# Nanobody variants against 6-carboxy-5,6,7,8-tetrahydropterin synthase

Target, bacterial 6-carboxy-5,6,7,8-tetrahydropterin synthase: MYRLKTSATFDSAHFLAGYDGKCANIHGHCWRIEAEFSGEELEPVGQERGMLMDFSVIKKAVRSLADSFDHTFIFEEGSLRPATISALTDEGFSLTPVPFRPTAENFAKCFFDKFAAQGLPVTKVRVYETQDNCAEYEVD

Starting nanobody, numbered sequentially along the chain: EVQLVESGGGLVQAGGSLRLSCVASGITIGNNNVAWYRQPPGNERDWVATIPADFLFYADSVKGRFTVSRDNAKNTLYLQMNSLEPEDTATYYCWDNKWLIWGQGTLVTVSS

Computed backbone of the complex, before any changes:
Amino acid sequence: MYRLKTSATFDSAHFLAGYDGKCANIHGHCWRIEAEFSGEELEPVGQERGMLMDFSVIKKAVRSLADSFDHTFIFEEGSLRPATISALTDEGFSLTPVPFRPTAENFAKCFFDKFAAQGLPVTKVRVYETQDNCAEYEVD
Amino acid sequence: EVQLVESGGGLVQAGGSLRLSCVASGITIGNNNVAWYRQPPGNERDWVATIPADFLFYADSVKGRFTVSRDNAKNTLYLQMNSLEPEDTATYYCWDNKWLIWGQGTLVTVSS
């Protein structure tokens, strides 16, 4: 089995609504997405012969996803009142509501599902919220 | 000049459908993190849907009834609204999170 791996980073703020601890406050991370793509057969002909797939394809996919979440405030739907959302957007801040608690685990699953939906042979996604702490989602 | 222009709003009866368009000029919406918001009469602006990197995130109140799509060849974001309810009456706005710009809005009125 052949494996390709690439990564990208994004800076985002979030908070864990209702959490009993400091993570209930708005705070930021330099998140890192690390994605692994696997397959058993190389391309037999053409410009990509001898490759599982072109690295430029997976680099673009991972960077594009990271760029979409970069420098935005990610929050769970329903965790802010409409008045708060209005005030933040009136100040010109970038917001990204999501339908899940914005944890590294949920990001890993979410990003995995996105790559799979694009038809990429993703087998693992790892999301680091710090250099030491990461969450991983994979399938066999 | 950079702008977003919404269109397709109007008066529709409950249970009906409308398709809103948001045409960008001066920028390419490409894979930008773009969103739909709405402001009911006399109320605050509220989130409808967001599409970072073509993820399709919907507010619970519209899930299953509204569909967002984009056509990059036309530099246009769409909102297909089905099974409309009077509570969907609002001015609908397109928002680009990369350029931090709003459209001017298009009014949707759903009558009972």
């Amino acid at each position: 089995m052949y494996r390709l791996k690439t990564s990208a980073t994004f800076d985002s703020a979030h908070f864990l609504a209702g959490y009993d601890g400091k993570c209930a406050n708005i705070h930021g991370h330099c998140w890192r997405i690390e994605a692994e793509f696997s397959g058993e057969e190389l391309e037999p002909v053409g410009q990509e012969r001898g490759m599982l797939m072109d690295f430029s394809v997976i680099k673009k996919a991972v960077r594009s996803l990271a760029d979409s979440f970069d420098h935005t405030f990610i929050f769970e739907e329903g965790s802010l009142r409409p008045a708060t959302i209005s005030a933040l957007t009136d100040e010109g801040f970038s917001l990204t509501p999501v339908p899940f608690r914005p944890t590294a685990e949920n990001f890993a699953k979410c990003f995995f599902d996105k790559f799979a939906a694009q038809g990429l042979p993703v087998t693992k996604v790892r999301v680091y919220e710090t250099q030491d702490n990461c969450a991983e989602y994979e399938v066999d | 000049e950079v702008q977003l222009v919404e269109s397709g709003g109007g008066l529709v009866q409950a249970g009906g459908s409308l398709r809103l368009s948001c045409v960008a000029s001066g920028i390419t919406i490409g894979n930008n993190n773009v969103a739909w918001y709405r402001q009911p009469p006399g109320n605050e602006r509220d989130w409808v849907a967001t599409i970072p990197a073509d993820f399709l995130f919907y507010a619970d109140s519209v899930k299953g009834r509204f569909t967002v799509s984009r056509d990059n060849a036309k530099n246009t974001l769409y909102l297909q609204m089905n099974s409309l309810e009077p509570e969907d009456t609002a001015t609908y706005y397109c928002w680009d999170n990369k350029w931090l710009i709003w459209g001017q809005g298009t009014l949707v009125t759903v009558s009972s």

All structures and binding effects here are computational predictions, not measurements.

1. The first variant combines F55L in CDR2 with W95Y in CDR3. Binder F55 rests against target L65, F69, C110, F111 and K114, while W95 grazes target F93. Is this variant predicted to bind better or worse than its parent, the starting design? Far better, and it becomes the parent. L55 keeps target F69, C110 and K114, Y95 brushes target G92, F93 and S94, and binder A53 loses its backbone hydrogen bond to target S68. These contacts do not explain the gain, and neither substitution can be credited alone.

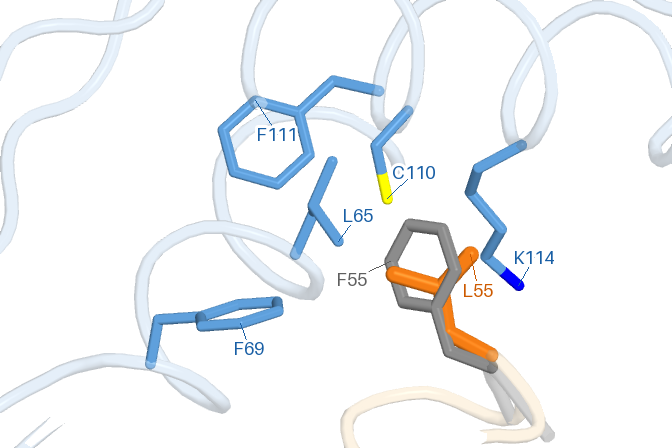
F55L beside target L65, F69, C110, F111 and K114, with the old side chain gray, the new one orange and target residues blue. Throughout, dashed lines are the polar contacts of just the one model drawn; the text goes by what most predictions agree on, which may be fewer bonds.

2. D54F changes a CDR2 residue with no lasting target contact, and L100I changes a CDR3 residue lying against target S94. Does the variant show enhanced predicted affinity? No, it is greatly diminished. No reliable bound arrangement emerges, so the cause could be either substitution or both.

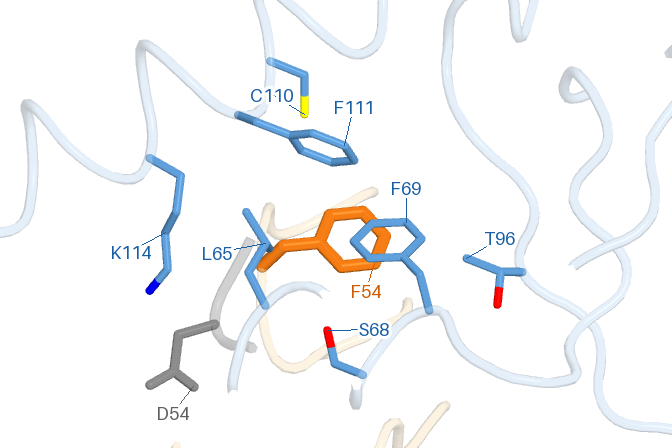
D54F overlaid on the parent's pose, near target L65, S68 and F69.

3. L55G removes the side chain touching target F69, C110 and K114. Going by the prediction, would you regret ordering it? Probably, as modelled binding gets much worse. The binder cannot be placed with confidence, plausibly because glycine leaves this largely nonpolar patch uncovered.

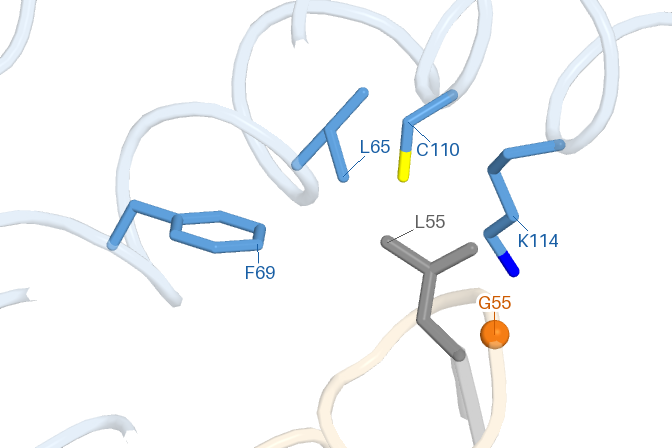
L55G overlaid on the parent's pose, near target F69, C110 and K114.

4. P52L and F57L both alter CDR2, where P52 meets target F69, and F57 meets target F69, V98, P99, F100 and C110. In which direction do they push predicted binding? Steeply downward. There is no dependable pose to inspect, but a changed loop shape or the missing aromatic ring could contribute.

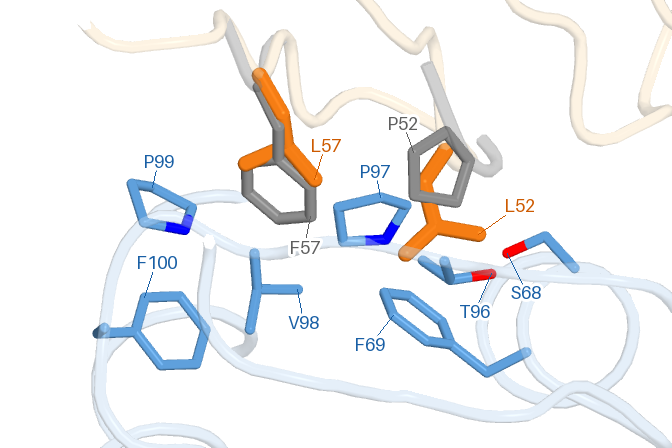
P52L and F57L overlaid on the parent's pose, near target F69, V98, P99 and F100.

5. P52K replaces the proline against target F69, and Y95F takes the hydroxyl from a residue skimming target G92, F93 and S94. Does the pair weaken computed binding? Yes, severely, and the binder's placement becomes uncertain. A charged lysine may suit the target's phenyl ring poorly, though its effect cannot be separated from that of Y95F.

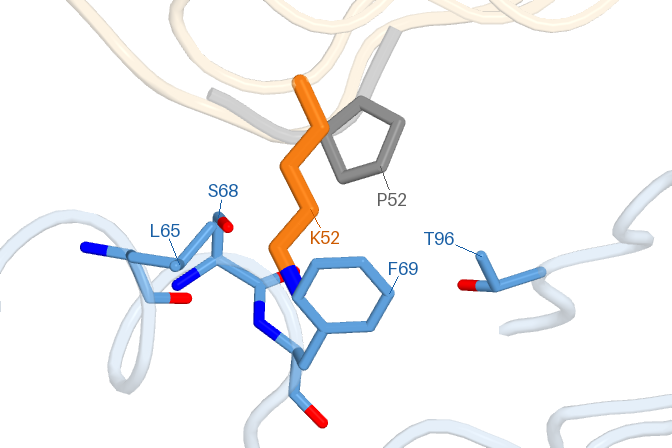
P52K overlaid on the parent's pose, near target S68 and F69.

6. T50Y enlarges a CDR2 residue that only just reaches target T96 and P97. Would the binder be expected to bind better or worse afterward? Better, and this variant becomes the parent. Y50 packs against both residues and hydrogen-bonds to T96, so the ring probably fills space that threonine leaves open. Binder N33 and W47 gain packing against target S68 and F75, respectively. N33 also loses its hydrogen bond to target T96, and binder N97 its packing against target S94.

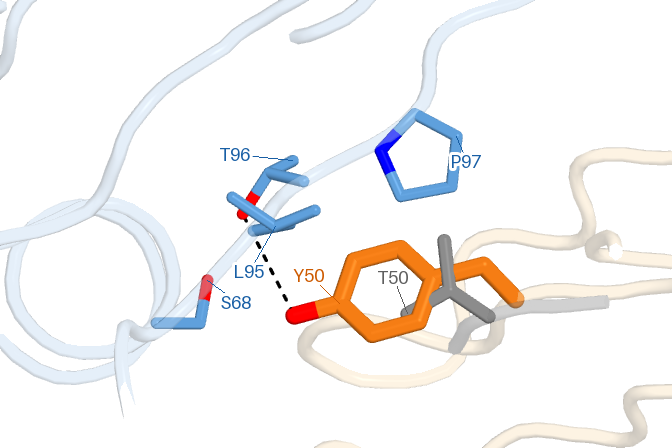
T50Y beside target T96 and P97.

7. Y95F and L100I come together in CDR3, where Y95 lightly touches target F93 and L100 rests on target S94. Does this variant bind better or worse than the parent in the prediction? Much worse. F95 makes no persistent contact, and I100 merely grazes target G92. The lost hydroxyl or isoleucine's branching near the backbone may unsettle the loop, but neither substitution is tested alone.

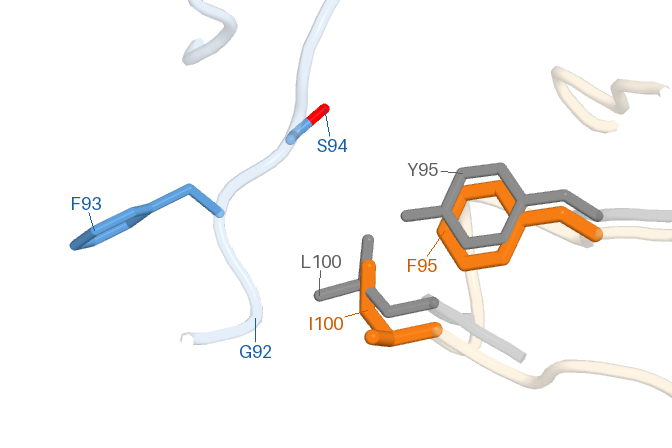
Y95F and L100I beside target G92, F93 and S94.

8. L55M puts an unbranched side chain where leucine meets target F69, C110 and K114. Is modelled affinity enhanced over the parent? Yes, and L55M is carried forward. M55 touches the same residues, while binder N33 gains a hydrogen bond to target S68 and binder F57 loses its packing against target F69. Flexible methionine may fit the patch more comfortably, although its contacts alone do not show why.

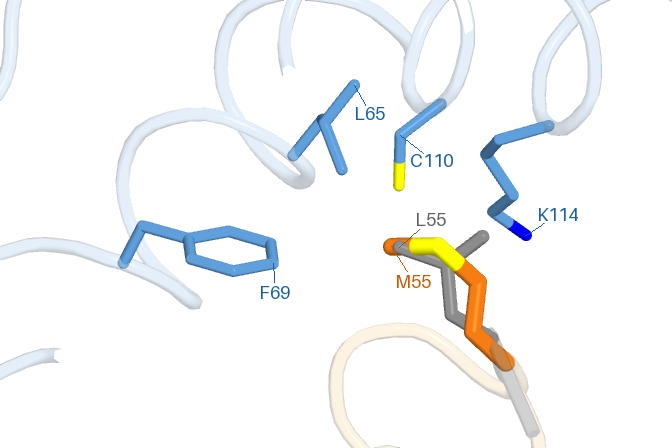
L55M beside target L65, F69, C110 and K114.

9. F57I replaces the ring lying against target V98, P99 and C110. Is this an order you would regret, judging by predicted binding? Probably, because it falls sharply. No trustworthy pose results, which suggests that a smaller, branched side chain cannot stand in for the broad ring.

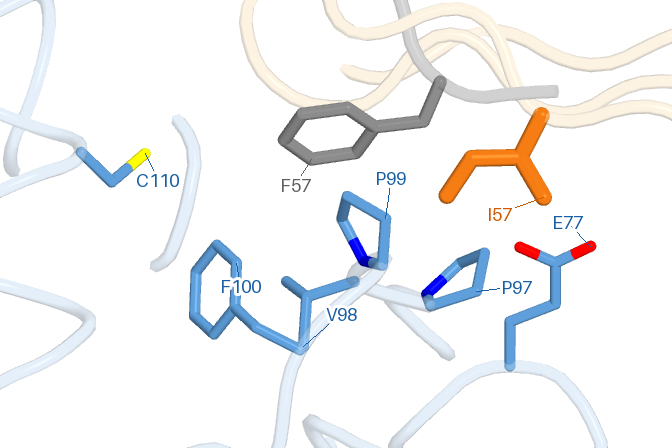
F57I with target V98, P99, F100 and C110.

10. P52D changes the proline on target F69, and N97G removes a CDR3 side chain that hydrogen-bonds to target S94 and the backbone of target L95. Which way does computed binding move? Far downward, with no well-defined complex. A charge beside a nonpolar ring and the loss of hydrogen bonds are both plausible causes.

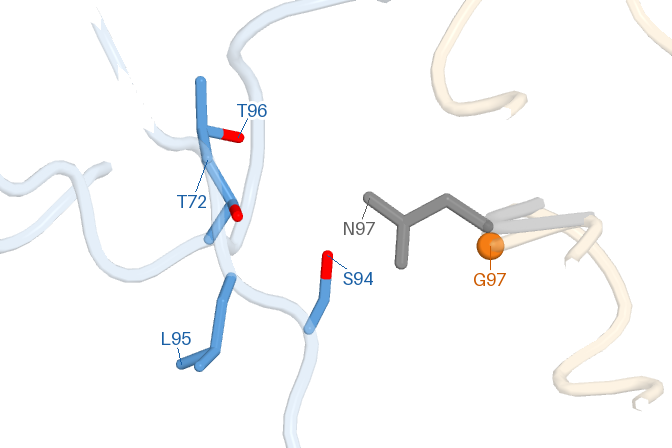
N97G overlaid on the parent's pose, near target S94 and L95.

11. M55E introduces a carboxylate where methionine contacts target F69, C110 and K114. Is it predicted to weaken binding? Yes, greatly, and the binder has no convincing placement. Burying a charge on this patch probably costs more than any pairing with target K114 could repay.

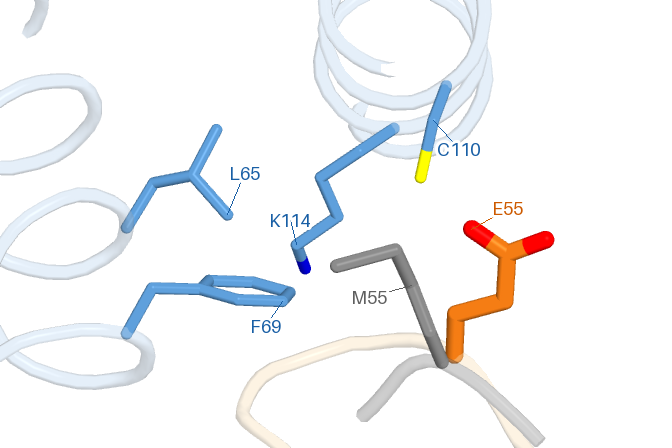
M55E overlaid on the parent's pose, near target F69, C110 and K114.

12. P52G exchanges the rigid proline against target F69 for flexible glycine. Should we expect better or worse binding? Far worse, by the prediction. G52 just brushes target S68. Binder Y37, D54 and M55 gain contacts with target I85, S64 and L65, respectively, but binder N33, R45 and A53 lose hydrogen bonds to target S68, T89 and K114. Proline likely both covers F69 and holds CDR2 in shape.

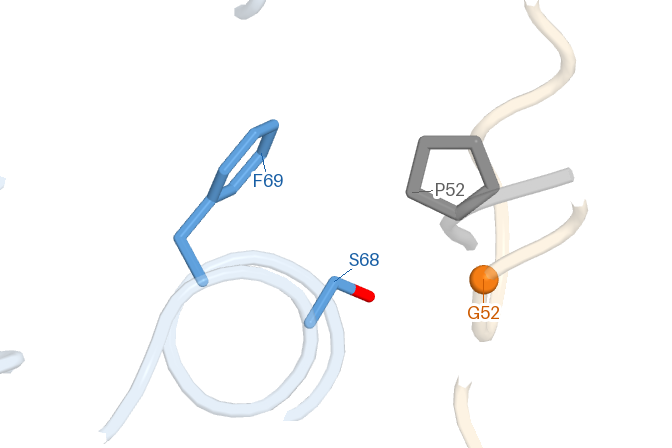
P52G beside target S68 and F69.

13. F57L, now on its own, replaces the ring contacting target V98, P99 and C110. If you ordered it, would you expect better or worse binding than the parent's? Predicted binding is much worse, and the pose is unresolved. With leucine faring like isoleucine, hydrophobicity alone seems insufficient here.

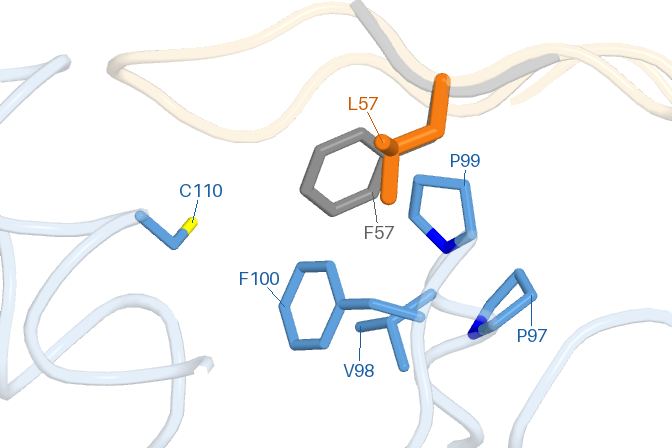
F57L overlaid on the parent's pose, near target V98, P99 and C110.

14. N33Q lengthens a CDR1 residue that lies against target S68 and hydrogen-bonds to its side chain and backbone. Does computed affinity rise? No, it is diminished. Q33 still packs against S68 and bonds to the backbones of target D67 and S68, while binder N97 regains packing against target S94. The bond to the S68 side chain is gone, however, so the shorter amide may be better positioned.

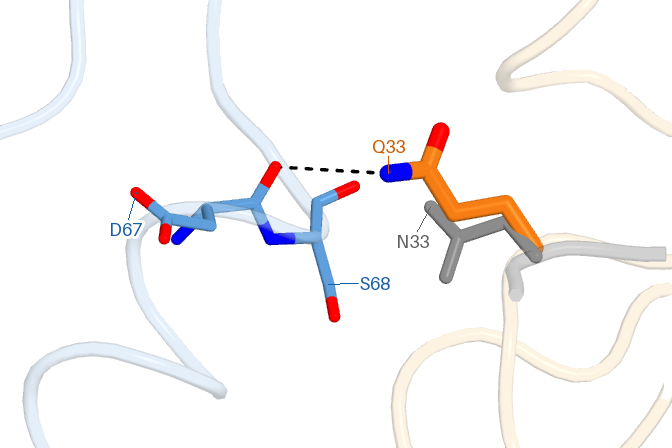
N33Q beside target D67 and S68.

15. Y50W enlarges the ring resting on target T96 and P97. Would predicted binding give you cause to regret ordering it? Probably, since it drops a long way. W50 keeps both contacts and hydrogen-bonds to the backbone of target P97, and binder A59 gains contact with target E77. However, binder N33 and R45 lose hydrogen bonds to target S68 and T89, and binder N97 bonds to target S94 through its backbone instead of its side chain. The bulkier ring may nudge the wider interface out of place.

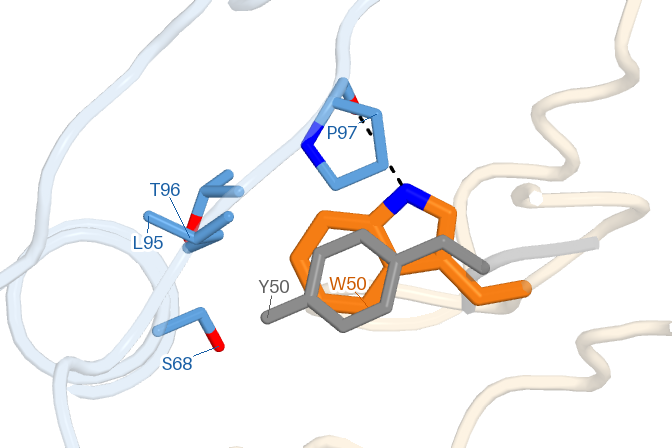
Y50W beside target T96 and P97.

The best design overall carries T50Y, F55M (by way of leucine) and W95Y, and is predicted to bind far better than the start, with a confidently modelled interface: EVQLVESGGGLVQAGGSLRLSCVASGITIGNNNVAWYRQPPGNERDWVAYIPADMLFYADSVKGRFTVSRDNAKNTLYLQMNSLEPEDTATYYCYDNKWLIWGQGTLVTVSS

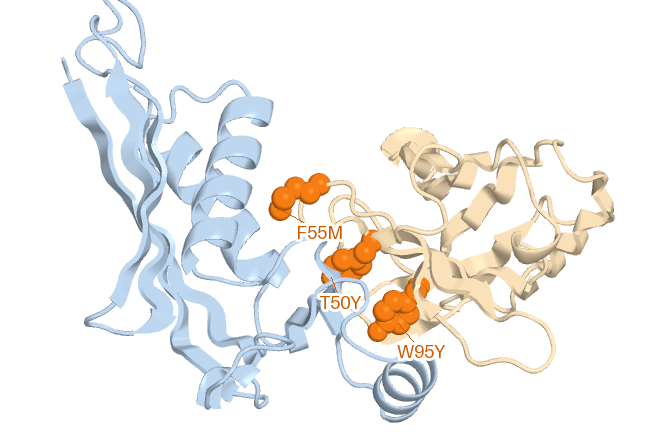
The final complex, with the target pale blue, the binder pale orange and side chains that differ from the start as orange spheres.

Against this target, the predictions favor a closely fitted, largely nonpolar CDR2. At binder position 50, tyrosine suits target T96 and P97 better than threonine or tryptophan. Position 52 favors proline against target F69. At position 55, facing target F69, C110 and K114, methionine does better than leucine. Position 57 favors phenylalanine over target V98, P99 and C110.

Around this core, the predictions favor the short amide of N33 at target S68. They also support keeping binder Y95, N97 and L100 near target residues 93 to 95, though that evidence comes only from paired substitutions. Framework E44, R45, D46, W47, D60 and W102 supply further modelled contacts, including a salt bridge from R45 to target D90, but no variant tests them.

The changes to avoid, as predicted, are glycine at 52 or 55, a negative charge at 55, leucine or isoleucine at 57, a longer amide at 33 and the extra bulk of tryptophan at 50.